Interviewer: The target is a putative quinol monooxygenase from the Klebsiella/Raoultella group: MGMHVDLLVTLQPREDRVSELHESLLQLREASLAEPGCIDYRLGRAQSPCQKFYLSERWANEQALEKHEGMLHFIEGVQRIEACCLSVEIQKLVWSE

The starting antibody Fv, numbered sequentially along each chain, is: VH: EVKLLESGPGLVQPSQTLSLTCTVSGFSHTVFKDSWVRQPPGKGLEWIAAISDSDNTAYNSALKSRLSINRDTSKSQVFLKMNSLQTEDTAIYFCTRRETYFGFSYWGPGTMVTVSS VL: DIQMTQSPPSLSASLGDKVTITCQASQDVGYYLAWYQQKPGKAPRQLIRYAFLLQLGTPSRFSGSGSGRDFSFSISNVASEDIASYYCLQYYDKYTFGAGTKLEIK

Co-folded model of the target and the binder:
Amino acid sequence: MGMHVDLLVTLQPREDRVSELHESLLQLREASLAEPGCIDYRLGRAQSPCQKFYLSERWANEQALEKHEGMLHFIEGVQRIEACCLSVEIQKLVWSE
Amino acid sequence: EVKLLESGPGLVQPSQTLSLTCTVSGFSHTVFKDSWVRQPPGKGLEWIAAISDSDNTAYNSALKSRLSINRDTSKSQVFLKMNSLQTEDTAIYFCTRRETYFGFSYWGPGTMVTVSS
Amino acid sequence: DIQMTQSPPSLSASLGDKVTITCQASQDVGYYLAWYQQKPGKAPRQLIRYAFLLQLGTPSRFSGSGSGRDFSFSISNVASEDIASYYCLQYYDKYTFGAGTKLEIK
């Protein structure tokens, strides 16, 4: 019975914006973890030579995710991420046991 | 890439039931909602109904008693039924998908439905 | 349902002008507001989501602002290709479009 919403976000930074993206993702993680509906929010960086970043997110339910989408830190975070990235992919997941 | 295409009867008589199908090609990897939106000739956009990727439905309150929205995930289709048609229901009917987060808004080209008096 | 009051119903502008369209919601919708452009005979196109986020491919001369109940949409340096109708959409609770604004170039 999967009430949680699990997301994997894959981010390919622009070559000259890697540090800016990293800082933006750290700020977004900090603010997101403070939300009552955020169960987990992890930031990963691919090992060299890949420059990709990953977010692994778990939200309590769809309502928690909808509330997150209306937060200023999310909206401003998305704006910064879109400016820093060549591509961003979001995948809704069902984790295997 | 996601693409949407509406199909419907074109011409329908008053009091009949409208059946519309939206066929979606492509795949959304994140949370999305599909909606029907109509536009009478020369007038604005009116949202009719929505269905989420978790099958939660919502209806425009003024039309709710006449509406049913469903989907078939195996065929990638969204259906709208509207009972008791009147000439005022004459409009272009659009199917649209909104993805969340970094996602896009996708629209079909619309299908004209004429309810003749 | 939430009501959206969009103003003005029509605008006439010269090329290069800045124009502003407003929408007022009957209740607080946070940042759950989008702006759409519709050219004659075409499906609507989303230009802005979450009140101020530009969709990919939206020229930077378009902008949105506001939150809660009061929202603005602006076009700087209006061009001939901007001739269209513009609609706000609240998507906080169900969906509600504004009545639309028709932009003409004089």
């Amino acid at each position: 019975m999967g009430m949680h919403v699990d997301l994997l976000v894959t981010l390919q930074p622009r070559e000259d914006r890697v540090s800016e993206l990293h800082e933006s993702l750290l700020q977004l993680r900090e603010a997101s973890l403070a939300e009552p509906g955020c169960i987990d929010y992890r930031l990963g960086r691919a090992q060299s030579p890949c420059q990709k970043f990953y977010l692994s997110e778990r939200w309590a339910n769809e309502q928690a995710l909808e509330k997150h989408e209306g937060m200023l830190h999310f909206i401003e975070g998305v704006q910064r991420i879109e400016a820093c990235c060549l591509s961003v992919e979001i995948q809704k997941l069902v984790w295997s046991e | 890439e996601v693409k949407l295409l509406e199909s419907g009867p074109g011409l329908v008589q008053p009091s009949q039931t409208l059946s519309l199908t939206c066929t979606v090609s492509g795949f959304s990897h994140t949370v999305f909602k599909d909606s029907w939106v109509r536009q009478p000739p020369g007038k604005g956009l009116e949202w009719i109904a929505a269905i989420s990727d978790s099958d939660n439905t919502a209806y425009n309150s003024a039309l709710k008693s006449r509406l049913s929205i469903n989907r078939d995930t195996s065929k990638s289709q969204v259906f709208l039924k509207m009972n008791s048609l009147q000439t005022e229901d004459t409009a272009i009917y659009f199917c649209t998908r909104r993805e969340t987060y970094f996602g896009f808004s996708y629209w079909g080209p619309g299908t004209m439905v004429t309810v003749s008096s | 349902d939430i009501q959206m009051t969009q103003s003005p119903p029509s605008l006439s502008a010269s090329l290069g002008d800045k124009v502003t369209i407003t929408c007022q919601a009957s209740q607080d919708v946070g940042y759950y507001l989008a702006w759409y452009q519709q050219k004659p005979g075409k499906a609507p196109r989303q230009l802005i989501r979450y009140a101020f986020l530009l969709q990919l491919g939206t020229p930077s001369r378009f902008s949105g602002s506001g939150s809660g109940r009061d929202f603005s949409f602006s076009i700087s340096n209006v061009a001939s290709e901007d001739i269209a109708s513009y609609y706000c959409l609240q998507y906080y609770d169900k969906y509600t479009f504004g009545a639309g604004t028709k932009l003409e170039i004089k």

Designer: All structures and binding outcomes here are computed predictions, not measurements.

Interviewer: What does heavy Y101D do?

Designer: Predicted affinity decreases sharply. In CDR-H3, Tyr101 lies against the target's Leu7, Leu65, Phe74 and Ile90 and hydrogen-bonds to Glu57. The variant has no reliable pose, probably because aspartate brings a short, negative side chain to a greasy pocket flanked by glutamates.

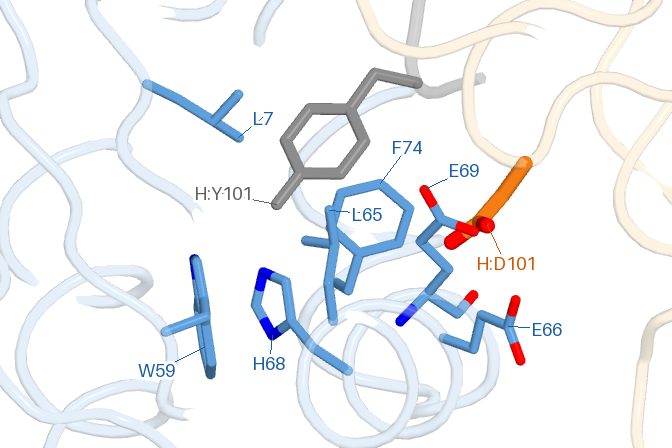
Heavy Y101D overlaid on the earlier pose near target Leu7, Leu65 and Phe74, with the old side chain gray, the new orange and target residues blue. These views use one predicted model apiece and draw its polar contacts as dashes; only those that persist from model to model count as bonds in the text.

Interviewer: And heavy T30F/T100S?

Designer: It scores far below the start. Heavy Thr30 contacts target Ile90, and Thr100 hydrogen-bonds to target Glu69. The variant's placement is uncertain, so I can't blame either mutation specifically.

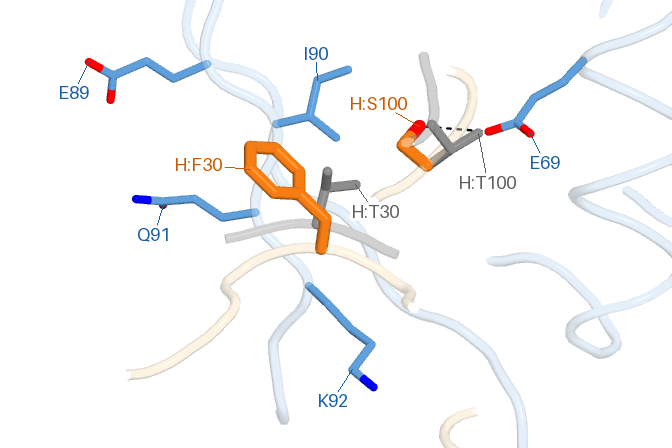
Heavy T30F/T100S with target Glu69, Ile90 and Gln91.

Interviewer: What about light R49G, in the framework?

Designer: Predicted affinity decreases steeply. Arg49 forms a salt bridge with target Glu82, which glycine cannot do, and no dependable pose remains. That charge pair likely helps anchor the antibody.

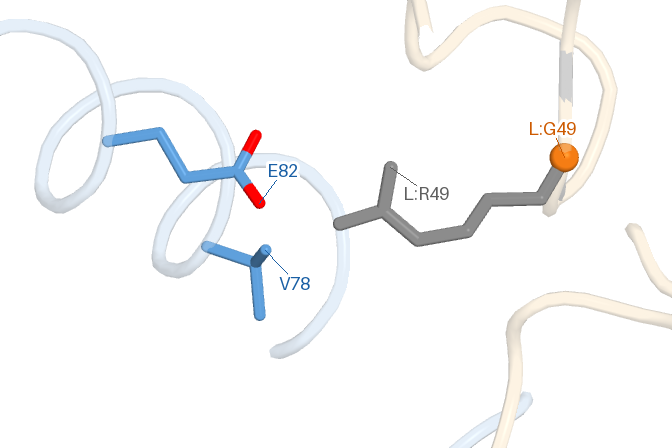
Light R49G overlaid on the earlier pose, beside target Val78 and Glu82.

Interviewer: How does heavy H29N/V31L fare?

Designer: It scores above the start and becomes the working design. In CDR-H1, Asn29 retains histidine's contact with target Gln91 and backbone hydrogen bond to Lys92. Where Val31 reaches only target Leu65, the longer leucine adds Glu62 and Lys92. Fuller packing may explain the gain, though neither mutation is tested alone.

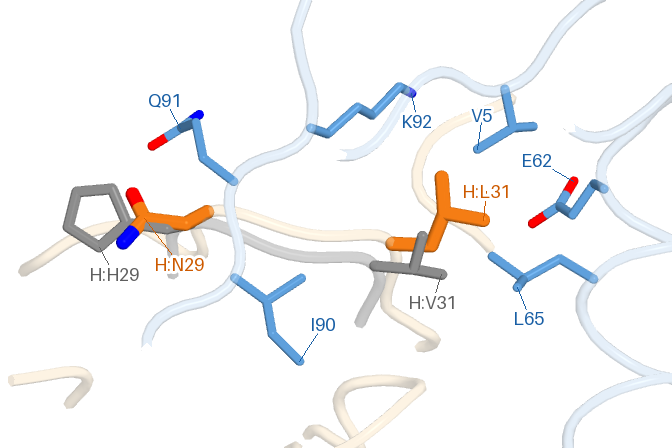
Heavy H29N/V31L with target Glu62, Leu65, Gln91 and Lys92.

Interviewer: Then heavy L31D with light Y32L?

Designer: Predicted affinity decreases. Heavy Asp31 trades leucine's packing for a salt bridge with target Lys92, and heavy Asn29 loses its contacts. Light Tyr32 hydrogen-bonds to the backbone of target Glu66 and Gly70, whereas leucine only grazes that helix. The new charge pair apparently can't cover these losses.

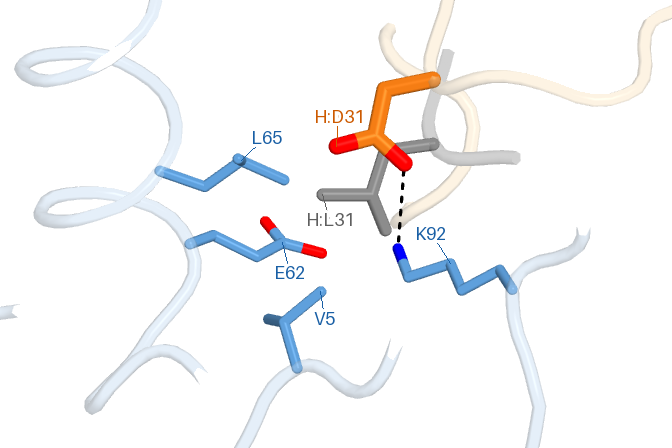
Heavy L31D with target Glu62, Leu65 and Lys92.

Interviewer: What happens with light Y31K/Y32S/Y50S/L54T?

Designer: The variant scores far below the working design. Lys31 still meets target Leu72 and Ile75, but Ser32 drops the backbone hydrogen bonds, Ser50 loses tyrosine's hydrogen bond to target Glu69, and Thr54 gives up a marginal contact. Removing so much aromatic surface plausibly loosens the fit against the helices.

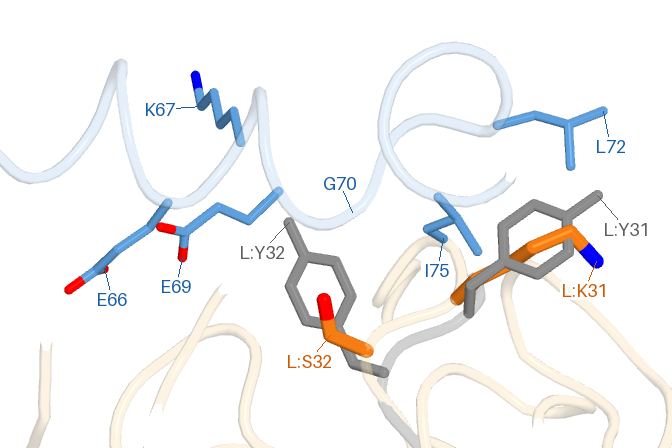
Light Y31K/Y32S with target Glu66, Gly70, Leu72 and Ile75.

Interviewer: And heavy N29T/F102G with light Y50L/L53E?

Designer: Predicted affinity decreases greatly, and the pose is unresolved. Heavy Phe102 covers target Val78, Ile81, Val88 and Ile90, while light Tyr50 and Leu53 both meet target Ile75. Glycine and glutamate seem poorly suited to that hydrophobic surface, but the mutations' effects can't be separated.

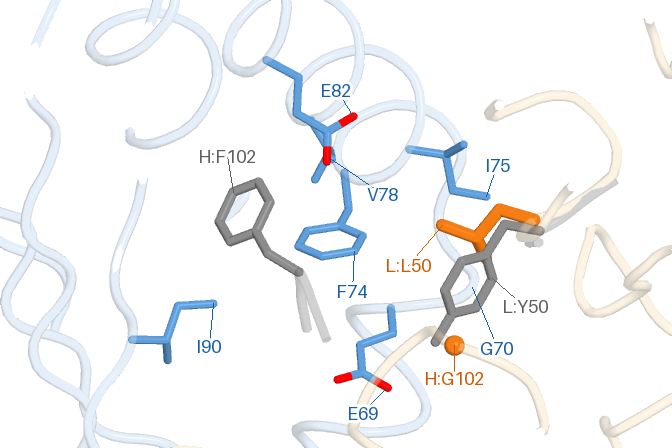
Heavy F102G and light Y50L overlaid on the earlier pose, near target Ile75, Val78 and Ile90.

Interviewer: How about heavy L31I with light Y31N?

Designer: That scores far below the working design. Heavy Ile31 gains target Leu7 but leaves Glu62 and Leu65. Light Asn31 keeps target Ile75 but loses Leu72, and light Tyr50 lets go of target Glu69. Isoleucine's different branching, the missing ring, or both could be responsible.

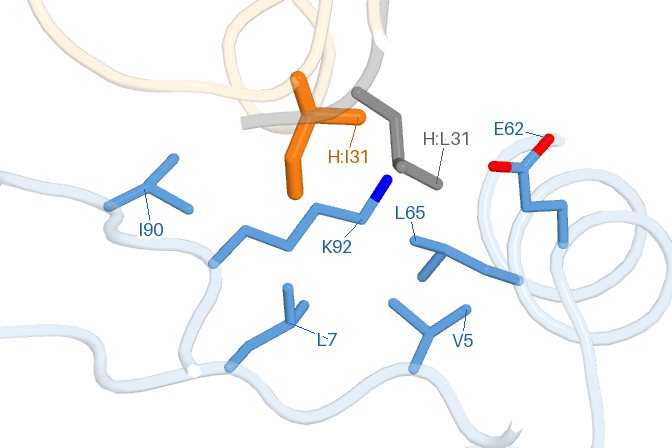
Heavy L31I with target Leu7, Glu62, Leu65 and Lys92.

Interviewer: What of heavy L31A/T100L with light Y31R/F52L?

Designer: Predicted affinity again decreases heavily, with no trustworthy pose. Alanine shortens a packing side chain, and the light mutations remove the rings covering target Leu72 and Ile75. Heavy Thr100 only brushes the target beforehand, so I suspect the lost packing.

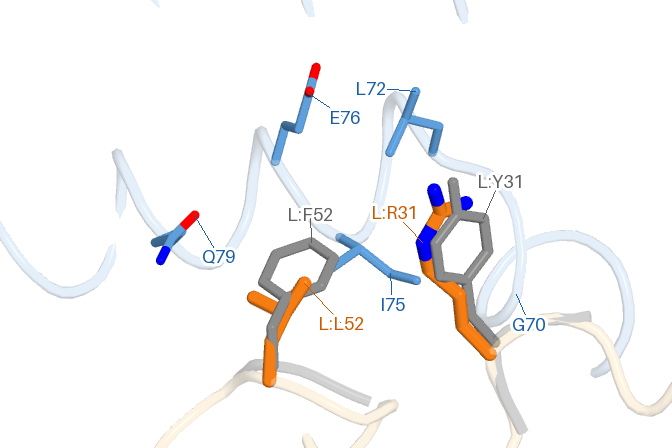
Light Y31R/F52L with target Leu72, Ile75 and Gln79.

Interviewer: What does heavy Y101M give?

Designer: It scores below the working design. Methionine still contacts target Leu65, Glu69, Phe74 and Ile90, but loses Leu7, His68 and the hydrogen bonds to Glu57 and Glu69. Hydrophobic bulk seems to preserve the pose, unlike aspartate, without matching tyrosine's ring and hydroxyl.

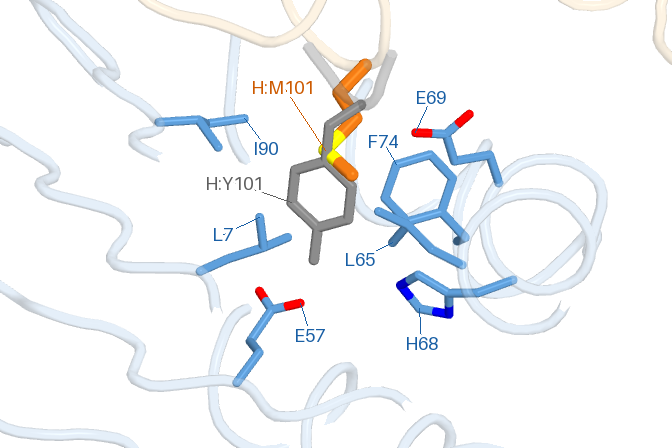
Heavy Y101M with target Leu7, Glu57, Leu65 and Phe74.

Interviewer: And heavy T57I/F102L?

Designer: Predicted affinity increases, so both join the working design. Position 57 makes no lasting contact either way, and Leu102 retains only target Ile90 from phenylalanine's patch. Heavy Thr100 picks up target Leu65, and light Tyr32 picks up Glu69, but the contacts don't clearly explain the gain.

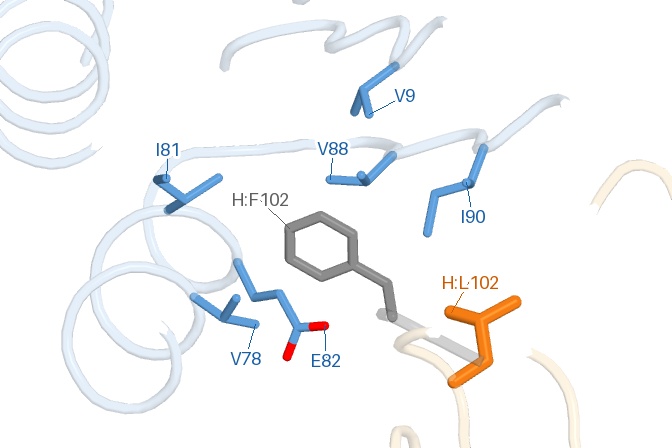
Heavy F102L with target Val78, Ile81, Val88 and Ile90.

Interviewer: How does heavy F104R do?

Designer: It scores above the working design and is kept. Phe104 has no stable contact, whereas arginine forms a salt bridge with target Glu82, the likely benefit. CDR-H1 also rearranges, trading earlier contacts for hydrogen bonds from Asn29 and Thr30 to the backbone of target Ile90 and Lys92, respectively.

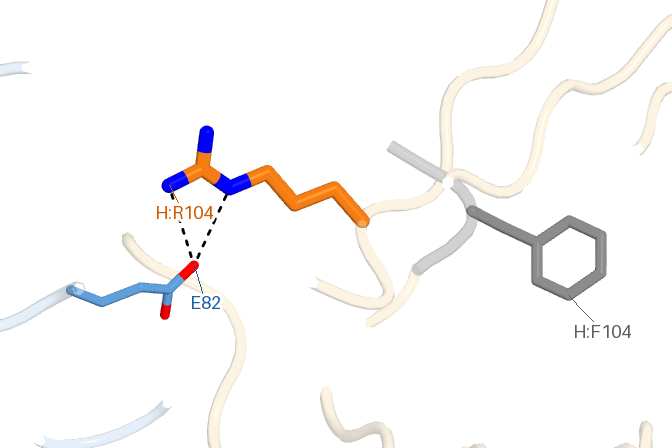
Heavy F104R beside target Glu82, with the old binder overlaid on the new pose.

Interviewer: What about light Y32F?

Designer: Predicted affinity increases, and the mutation carries forward. Without the hydroxyl, the hydrogen bonds to target Glu66 and Gly70 disappear, but the ring now rests on Glu69 as well as Gly70. That suggests the ring matters more, consistent with the earlier leucine and serine variants.

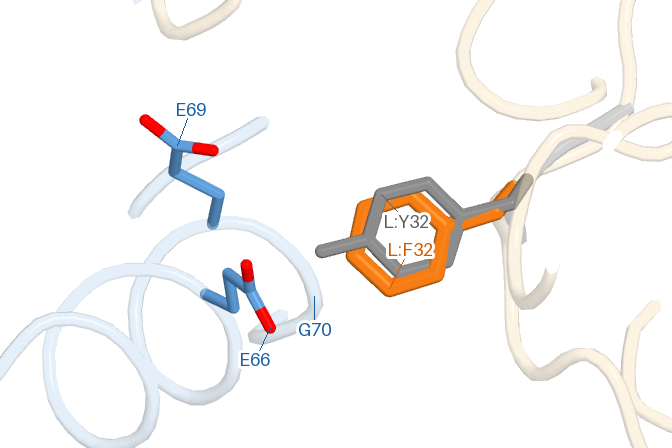
Light Y32F with target Glu66, Glu69 and Gly70.

Interviewer: And heavy R98L/E99D with light Y50W/Q55S?

Designer: This scores above the working design and replaces it. Only light position 50 consistently touches the target. Tryptophan keeps tyrosine's contacts with target Phe74 and Ile75, adds Val78, and hydrogen-bonds to the Glu69 backbone. The Arg104 salt bridge, which had lapsed, also returns. The larger ring is a plausible contributor, though it isn't isolated.

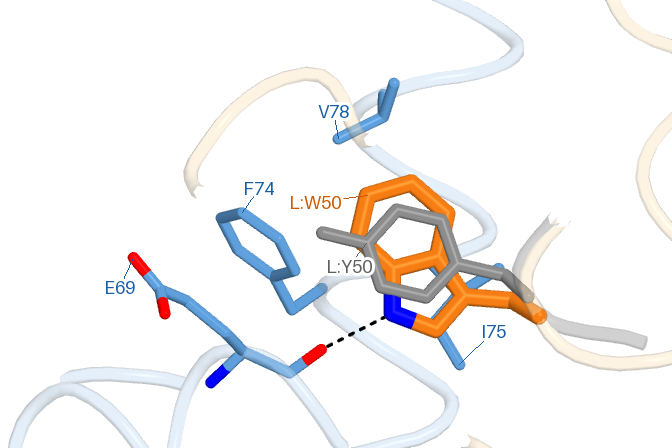
Light Y50W with target Glu69, Phe74, Ile75 and Val78.

Interviewer: What does heavy N29D do?

Designer: Predicted affinity is essentially unchanged, so Asn29 stays. Aspartate keeps the hydrogen bond to target Ile90's backbone and adds contact with Glu89, but their like charges may cancel any benefit.

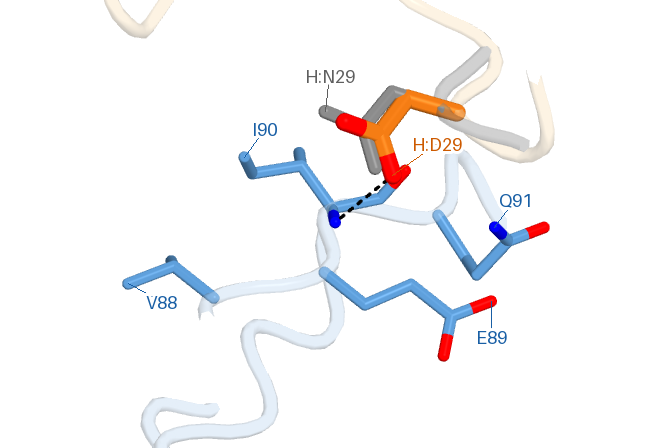
Heavy N29D with target Glu89, Ile90 and Gln91.

Interviewer: Which design comes out best?

Designer: The one carrying heavy H29N/V31L/T57I/R98L/E99D/F102L/F104R and light Y32F/Y50W/Q55S. It scores far above the start, with a confidently predicted interface: VH: EVKLLESGPGLVQPSQTLSLTCTVSGFSNTLFKDSWVRQPPGKGLEWIAAISDSDNIAYNSALKSRLSINRDTSKSQVFLKMNSLQTEDTAIYFCTRLDTYLGRSYWGPGTMVTVSS VL: DIQMTQSPPSLSASLGDKVTITCQASQDVGYFLAWYQQKPGKAPRQLIRWAFLLSLGTPSRFSGSGSGRDFSFSISNVASEDIASYYCLQYYDKYTFGAGTKLEIK

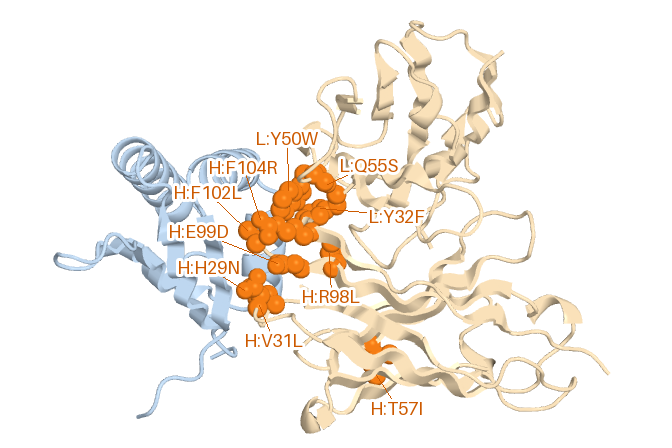
The final complex, with the target pale blue, the binder pale orange and side chains differing from the start as orange spheres.

Interviewer: So what does this target want from a binder?

Designer: The predictions favor tyrosine at heavy 101, filling the hydrophobic pocket and hydrogen-bonding to target Glu57, with leucines at heavy 31 and 102 against target Ile90. They favor arginines at light 49 and heavy 104 for target Glu82, and heavy 28 to 30 hydrogen-bonding along the target strand from Ile90 to Lys92. Over the helical surface from target Glu69 to Val78, they favor aromatic rings at light 31, 32, 50 and 52, though only position 32 is tested alone.

They disfavor removing light Arg49 or replacing heavy Tyr101 with aspartate or methionine. Less certainly, since these mutations come in groups, they also disfavor shrinking the light-chain rings or putting charges on the hydrophobic patches.